The target is a cyclic nucleotide-binding domain-containing protein from a Verrucomicrobiota bacterium.

Target sequence: MTIPFPIRTLQVERRAAPVAHEDYDEARTVLREEPLFECLSDAQIDNLVKEARLNYFGRGERVIQEGAEGASMFVLLRGAARVWVSKNGTSIPVATLSAGDCFGEMSLLTGESRTATVQAESDCYVLEIGKPVMADVIRDSPDCLERLSELLARRKLENEGALKEAASLALNQRKEREYTATFLHRLRTFFEL

Starting nanobody, numbered sequentially along the chain: EVQLVESGGGLVQPGGSLRLSCAASGVTISKYSVGWFRQAPGKGREFVATHSSRSSSSRTNYADSVKGRFTISRDNAGNSVYLQMNSLRAEDTAVYYCLFKDLDGSPTNEYNQYWGQGTQVTVSS

Structure prediction before any mutation:
């Protein structure tokens, strides 16, 4: 017996398309302001916009599913989304995304599976940046690698809750240095630098 | 300690106006993305508006249901965020919450987000 529901109904075909002229300035502004891209030149940001894909998600649709493999990061241009993680078999909301926020970057940059589900809470327009596009940018700007590693380390510490808890300053600084070195190594390996 | 205090809610007739305020303490709002969300009885939370101010530019985003009627603004000197609500309708009745998100932190991390306790807006004739 085949699947009881049509595959087309269960696997919505995405209509990701190049960023149109009327959306270009908005996409460019959002990418220029993204901390992960602060070290990129304006020309590199323009290239990201040209290579990015724009997609639409209706309320309730999932942009990212926890546990899935994925080779893209995303930036929310319009709308809002909610971030869910599984704890002991229960989905728990952990954050709200709004226009300008990026997500999915850890999977893109490290190759790890998705650690959270991102679900649209309104109609959302979402910019998608794939691994090949990001790889080209990183190869063209190897001097950004250390800065990117520091940002990833800080985000890992934040995800672990260490920065918000009453942990000693020295412990948090030590962890951040360890994570920075780890991400520097992983970025060099993953992107063959 | 970060504290967000909403005010300006109340009872208003359809077509009327209200101005919500969200006063922040314990943080400097210039480094935050700010927003308004609402929740009607028996419904899930709904996005209303955001104001993001990274570096030298600012961007606003509105839910389709409120575009043209609501305006979000901020006063960095007064450490406050506002929502001007005009042409109010019965479906705007909800508890309105402000949200502050630390622009320097990961947007997917709950510890970079702060919510107010909410203010009730009731639109009824």
């Amino acid at each position: 017996m085949t699947i009881p529901f049509p595959i087309r109904t269960l696997q919505v075909e995405r209509r990701a398309a190049p960023v149109a002229h009327e959306d270009y300035d908005e996409a460019r502004t959002v990418l220029r302001e993204e901390p992960l891209f602060e070290c990129l030149s304006d020309a590199q940001i323009d290239n990201l916009v040209k290579e990015a894909r724009l997609n639409y998600f209706g309320r309730g649709e999932r942009v990212i599913q926890e546990g899935a493999e994925g080779a893209s990061m995303f930036v929310l241009l319009r709308g809002a989304a909610r971030v869910w993680v599984s704890k002991n078999g229960t989905s728990i909301p952990v954050a709200t995304l709004s226009a300008g926020d990026c997500f999915g970057e850890m999977s893109l940059l490290t190759g790890e599976s998705r650690t959270a589900t991102v679900q649209a809470e309104s109609d959302c327009y979402v910019l998608e940046i794939g691994k090949p596009v990001m790889a080209d940018v990183i190869r063209d700007s190897p001097d950004c690698l250390e800065r990117l590693s520091e940002l990833l380390a800080r985000r890992k510490l934040e995800n672990e809750g260490a920065l918000k808890e009453a942990a000693s300053l020295a412990l948090n600084q030590r962890k951040e240095r360890e994570y920075t070195a780890t991400f520097l190594h992983r970025l060099r390996t993953f992107f063959e630098l | 300690e970060v504290q967000l205090v909403e005010s300006g809610g109340g009872l208003v007739q359809p077509g009327g106006s209200l101005r919500l305020s969200c006063a922040a303490s314990g943080v400097t709002i210039s480094k935050y993305s700010v927003g308004w969300f609402r929740q009607a009885p028996g419904k899930g939370r709904e996005f209303v508006a955001t104001h993001s101010s990274r570096s030298s530019s600012s961007r606003t985003n509105y839910a389709d249901s409120v575009k043209g009627r609501f305006t979000i603004s901020r006063d960095n000197a007064g450490n406050s965020v506002y929502l001007q609500m005009n042409s109010l309708r019965a479906e705007d009745t909800a508890v309105y919450y402000c949200l502050f998100k630390d622009l320097d932190g990961s947007p997917t991390n709950e510890y970079n987000q702060y919510w107010g306790q909410g203010t009730q807006v009731t639109v009824s004739s």

All structures and binding outcomes here are computed predictions, not measurements.

## Round 1

G105→Y + T108→V + N109→Q alters the binder's CDR3 loop. G105 grazes target E158, T108 rests against target V83, and N109 hydrogen-bonds to target E158's backbone and N159. The variant scores far below the starting design, our first baseline. No reliable binding pose emerges, so the cause is unclear.

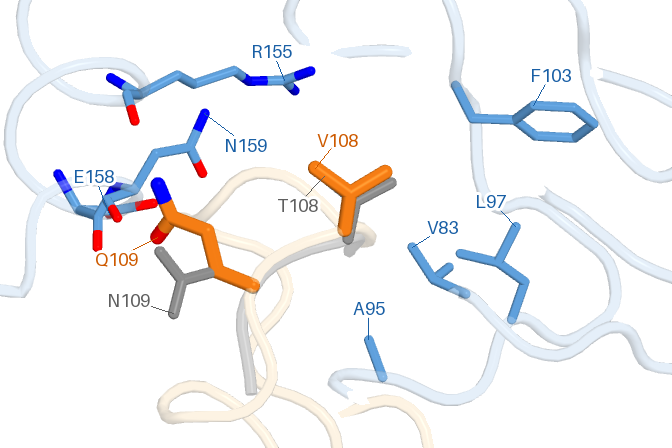
T108→V and N109→Q overlaid on the baseline pose near target V83, E158 and N159, with old side chains gray, new ones orange and target residues blue. Each close-up shows one of several predicted models, with close polar atoms joined by dashes; the text counts only contacts that most of the models share.

## Round 2

In S52→R + E110→P, CDR2's S52 only brushes target A99, while CDR3's E110 lies against target V94, sharing a backbone hydrogen bond. The modelled interaction gets stronger, and this becomes the baseline. R52 forms a salt bridge with target D101 and bonds to target G100's backbone. P110 keeps touching V94, but proline has no amide hydrogen and the backbone bond disappears. Binder N109 and N112 also lose hydrogen bonds, which the new charge pair may outweigh.

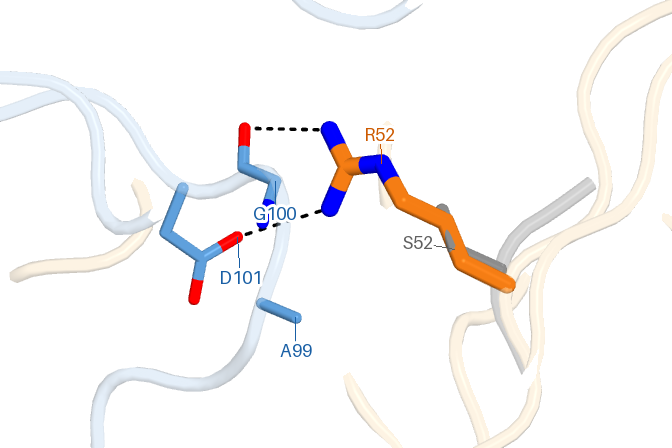
S52→R beside target A99, G100 and D101.

## Round 3

R54→K + S106→T changes CDR2's R54, bonded to target E33's backbone, and CDR3's S106, which touches target R155 and bonds through its backbone to target E158. The pair is predicted to improve binding and is carried forward. K54 preserves arginine's contacts, while T106 adds a second hydrogen bond to E158. That bond plausibly helps, although neither mutation is tested alone and R52's bond to G100 is lost.

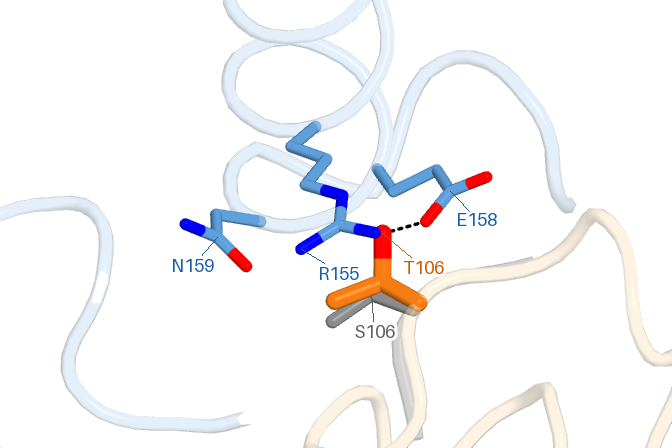
S106→T among target R155, E158 and N159.

## Round 4

L99→F + Y111→G + Q113→N replaces three CDR3 residues. L99 sits against target T96, Y111 against target K164, and Q113 touches target A95 while bonding to T96's backbone. By the score, the result is far inferior to the baseline, with no dependable pose. The shorter asparagine might not reach the target strand, or phenylalanine might crowd it.

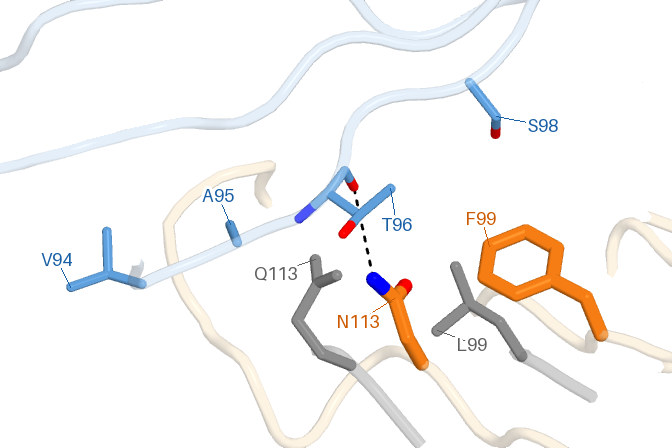
Q113→N and L99→F near target A95 and T96.

## Round 5

K101→H + Q113→K replaces two CDR3 residues that bond to target T96's backbone; K101 also pairs with target D101. The modelled interaction becomes much weaker, and its geometry is uncertain. Histidine is shorter than lysine and mostly neutral, so it probably cannot sustain the salt bridge.

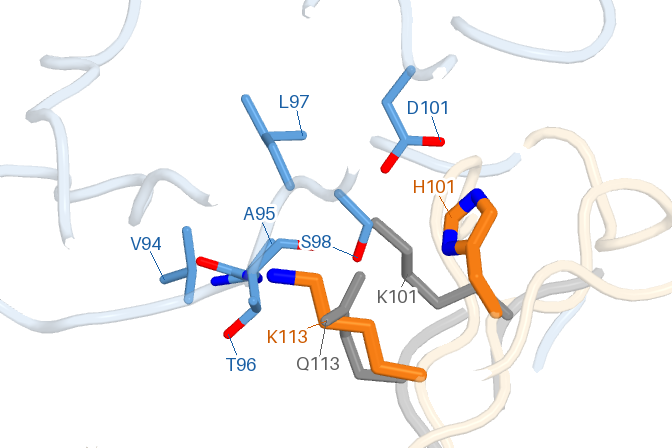
K101→H and Q113→K overlaid on the baseline pose by target T96 and D101.

## Round 6

S33→N + Y111→W + Q113→Y involves CDR1's S33, which skims target S98, and the residues contacting target K164, A95 and T96. The combination is predicted to be very harmful and yields no trustworthy pose. Losing Q113 is common to rounds 4 to 6, suggesting that it matters, though other mutations always accompany it.

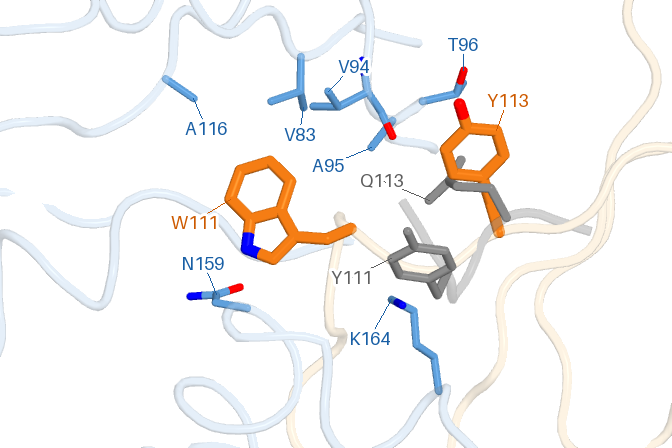
Y111→W and Q113→Y overlaid on the baseline pose near target A95, T96 and K164.

## Round 7

T50→L + G105→T enlarges CDR2's T50, which rests on target S98, and the glycine beside target E158. This design scores far below the baseline, without a convincing pose. Leucine may not fit, or the loop may need glycine's flexibility.

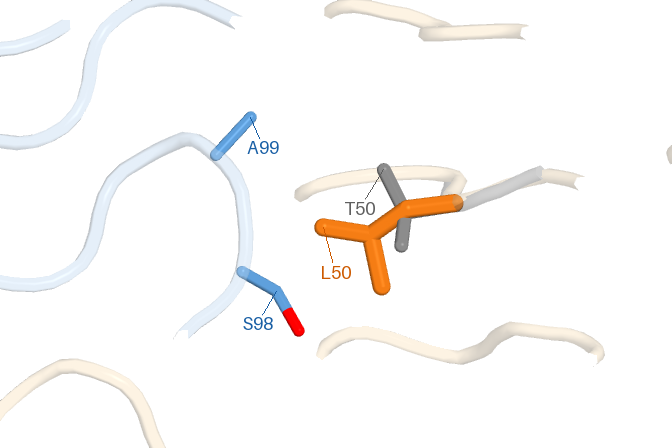
T50→L overlaid on the baseline pose by target S98 and A99.

## Round 8

K54→R + T106→N + P107→K changes the residues touching target E33, R155 and E158, and D101, respectively. Predicted binding is greatly impaired. R54 gains a salt bridge with target E38, but N106 loses both bonds to E158, and K107 puts positive charge near R155. Binder framework residues F37 and R45 also lose contacts. The missing bonds and charge repulsion are likely contributors.

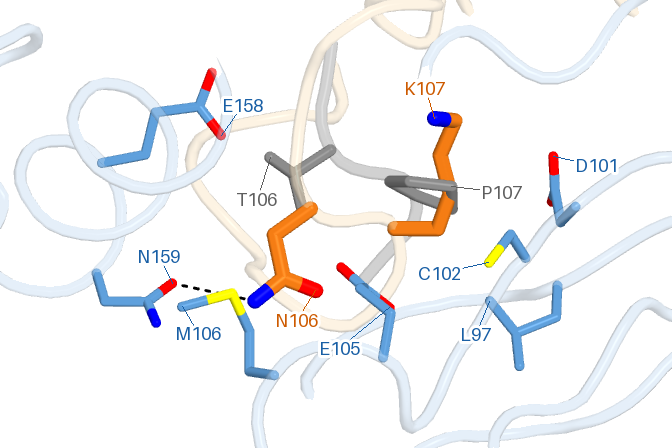
P107→K and T106→N near target D101 and E158.

## Round 9

In R59→K + G105→E, the binder's R59, in CDR2, lightly touches target E26 and T29, and G105 grazes target E158. The variant is inferior by the score. K59 forms a salt bridge with E26, but the new glutamate sits near the like-charged E158, and repulsion may erase any benefit.

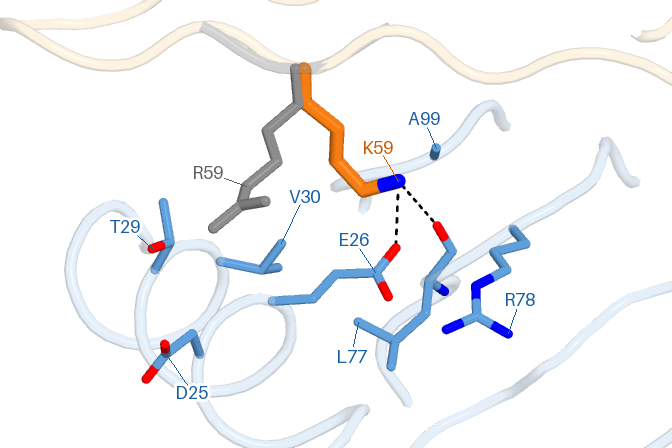
Binder R59→K near target E26 and T29.

## Round 10

R59→K + T108→P pairs the same lysine with a change at T108, now in light contact with target V83, A95, L97 and F103. The modelled interaction gets far weaker, and no reliable pose is found. Since K59 appears in a milder loss in round 9, distortion of CDR3 by proline is a reasonable suspicion.

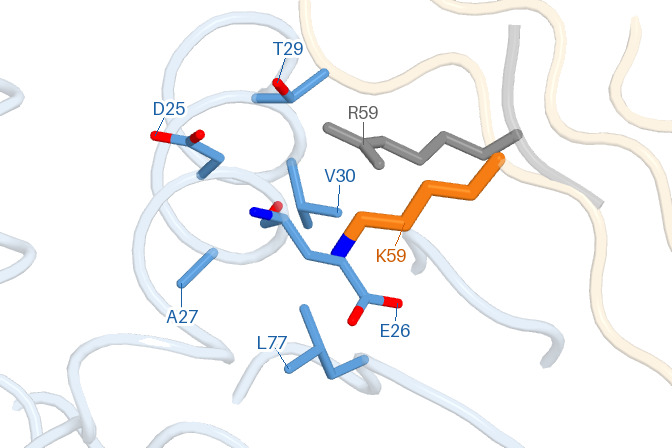
Binder R59→K overlaid on the baseline pose near target E26 and T29.

## Round 11

K54→R + S57→D + L99→I changes two CDR2 residues hydrogen-bonded to target E33 and the leucine against target T96. These mutations are predicted to impair binding. R54 keeps its contacts, but D57 has no lasting partner and I99 scarcely reaches T96. Aspartate probably suits the acidic E33 poorly, and the looser packing may add to the cost.

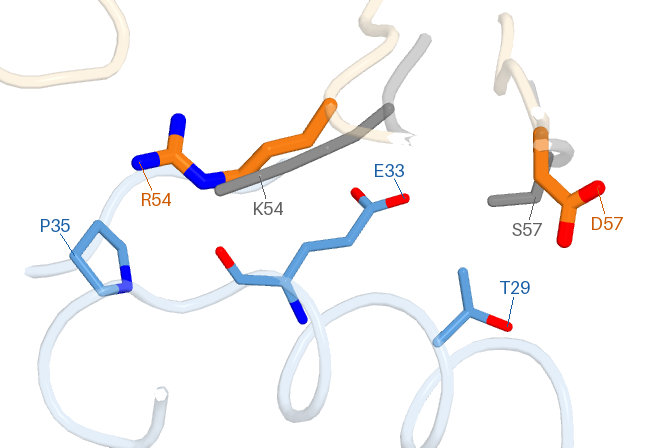
K54→R and S57→D near target E33 and P35.

## Round 12

R59→K + T106→R + Y111→K alters the light contact with target E26 and T29, the bonds to target E158, and the packing against target K164. The design scores far below the baseline. K59 finds no stable partner, and K111 only brushes target G161. R106 pairs with target E105 and bonds to N159, but gives up E158 and sits against the positive R155, apparently a poor trade.

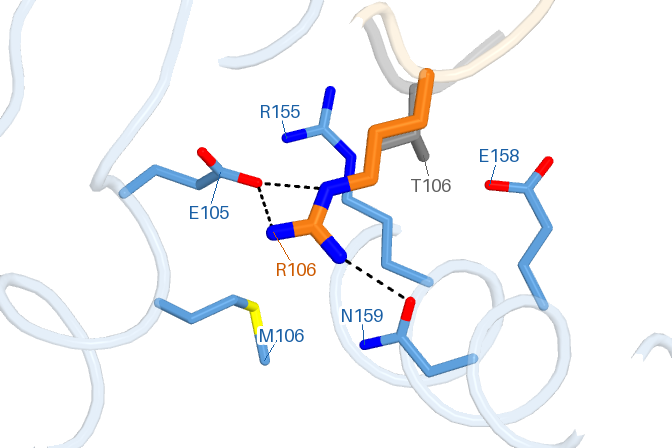
T106→R among target E105, R155, E158 and N159.

## Round 13

L103→I + Y111→F changes a CDR3 leucine with no consistent target contact and the tyrosine against target K164. The pair is predicted to be harmless, scoring about level, and the baseline stays. I103 grazes target P35, while F111 keeps the packing and bonds through its backbone to K164. The tyrosine hydroxyl seems dispensable.

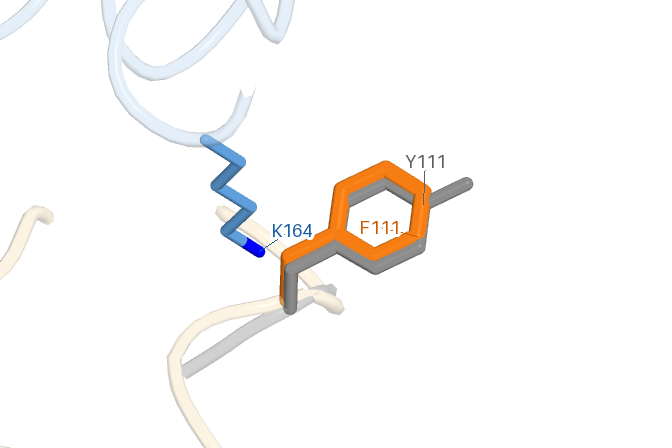
Y111→F beside target K164.

## Round 14

T106→I + N109→I + P110→L replaces the threonine bonded to target E158, an asparagine skimming target V94, A95 and E158, and the proline against V94. The modelled interaction weakens sharply, leaving no credible pose. Isoleucine has no hydroxyl to offer E158, which may explain part of the drop.

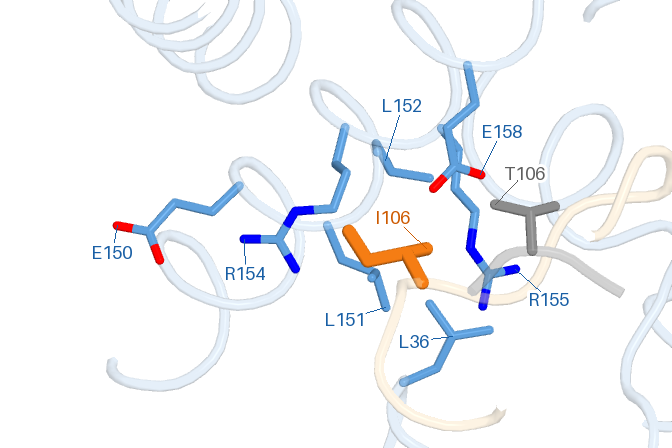
T106→I overlaid on the baseline pose near target R155 and E158.

## Round 15

R59→Y + K101→N + T108→M changes two lightly engaged residues, near target E26 and V83 respectively, and the lysine linking target T96 and D101. The result is far inferior by the score. Y59 makes broad contact with target E26, T29, V30 and A99, and M108 nestles against target V83, F103 and A116. N101 hydrogen-bonds to D101, but the salt bridge and the bond to T96 are gone. Extra packing seemingly cannot replace them, though the bulkier residues could themselves be costly.

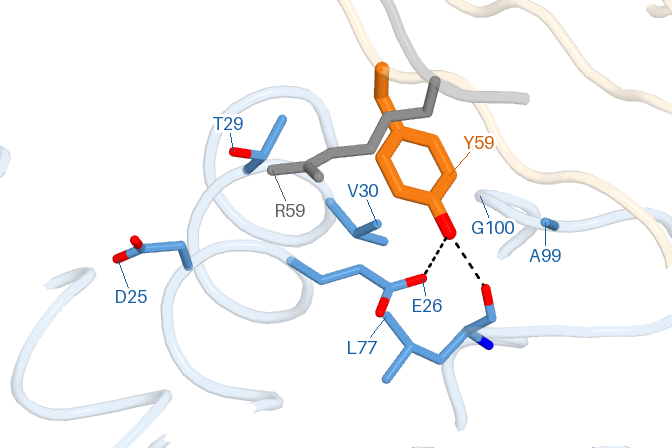
Binder R59→Y near target E26, T29, V30 and A99.

## Round 16

S33→T + P110→G + Y111→A changes the serine skimming target S98, the proline against target V94 and the tyrosine against target K164. The combination is predicted to be helpful and becomes the baseline. T33 still barely reaches S98 and A111 has no persistent contact, but G110 restores the backbone bond to V94. Binder G44, K101 and Q113 also gain contacts. Regaining an amide hydrogen at 110 may let CDR3 sit better along the strand, and the ring at 111 appears unnecessary here.

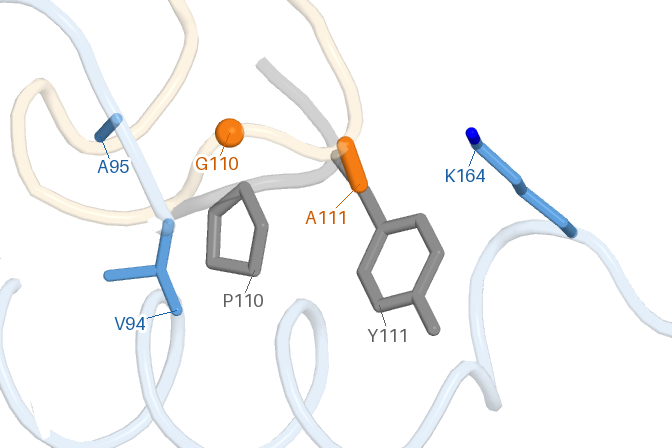
P110→G and Y111→A near target V94, A95 and K164.

## Round 17

T50→D + K54→R replaces a threonine now just brushing target S98 and the lysine bonded to target E33's backbone. This variant scores far below the baseline. D50 only grazes target S98 and A99, R54 loses the backbone bond, and binder W115 loses contact with target T96. Since earlier designs accommodate R54, an unpaired charge at 50 is the likelier cause, though the contacts do not settle it.

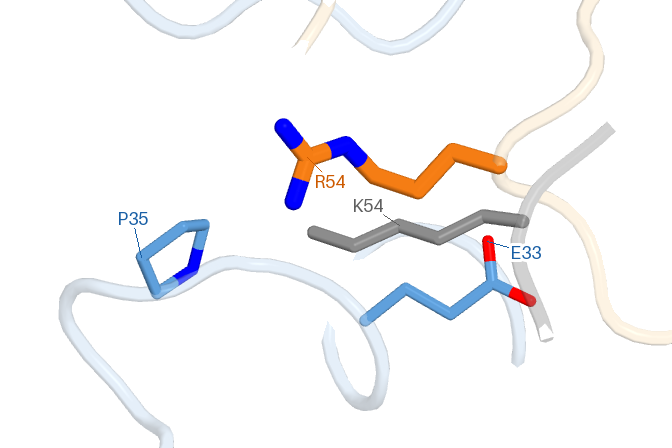
K54→R beside target E33 and P35.

## What the predictions favor

The best design comes from round 16 and scores far above the start, carrying S33→T + S52→R + R54→K + S106→T + E110→G + Y111→A.

Final sequence: EVQLVESGGGLVQPGGSLRLSCAASGVTISKYTVGWFRQAPGKGREFVATHRSKSSSSRTNYADSVKGRFTISRDNAGNSVYLQMNSLRAEDTAVYYCLFKDLDGTPTNGANQYWGQGTQVTVSS

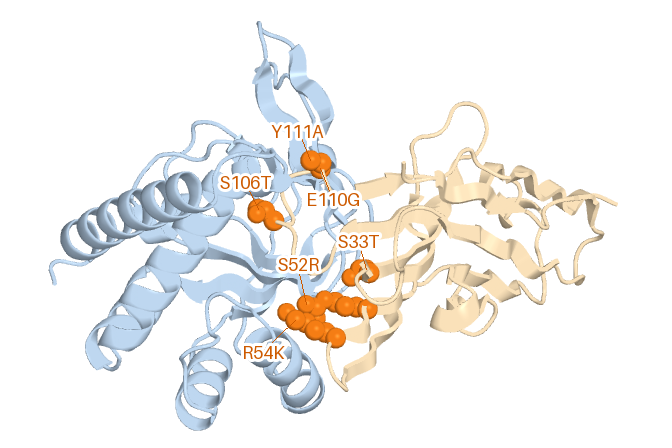
The final complex, with the target pale blue, the binder pale orange and side chains that differ from the start as orange spheres.

Every round combines mutations, so preferences at single positions are inferences. The predictions favor a binder that hydrogen-bonds along the target's V94 to T96 strand, using the backbone of G110, a glutamine at 113 and a lysine at 101 that also pairs with target D101. Binder F37, L99 and W115 supply hydrophobic packing around target T96. In the framework, R45 pairs with target E121, while F47 and N61 sit by target G79.

Target E33 suits positive or hydroxyl-bearing partners, with binder R52 and R59 forming salt bridges in the final model and K54 and S57 adding hydrogen bonds. Beside target R155 and E158, a small hydroxyl-bearing residue at 106 is favored, with threonine in the best design.

The models favor keeping binder T50, G105, P107 and T108, while 111 can be as small as alanine. They argue against acidic residues at 50, 57 and 105, positive charge next to target R155, and trading the salt bridge or backbone bonds for bulkier packing.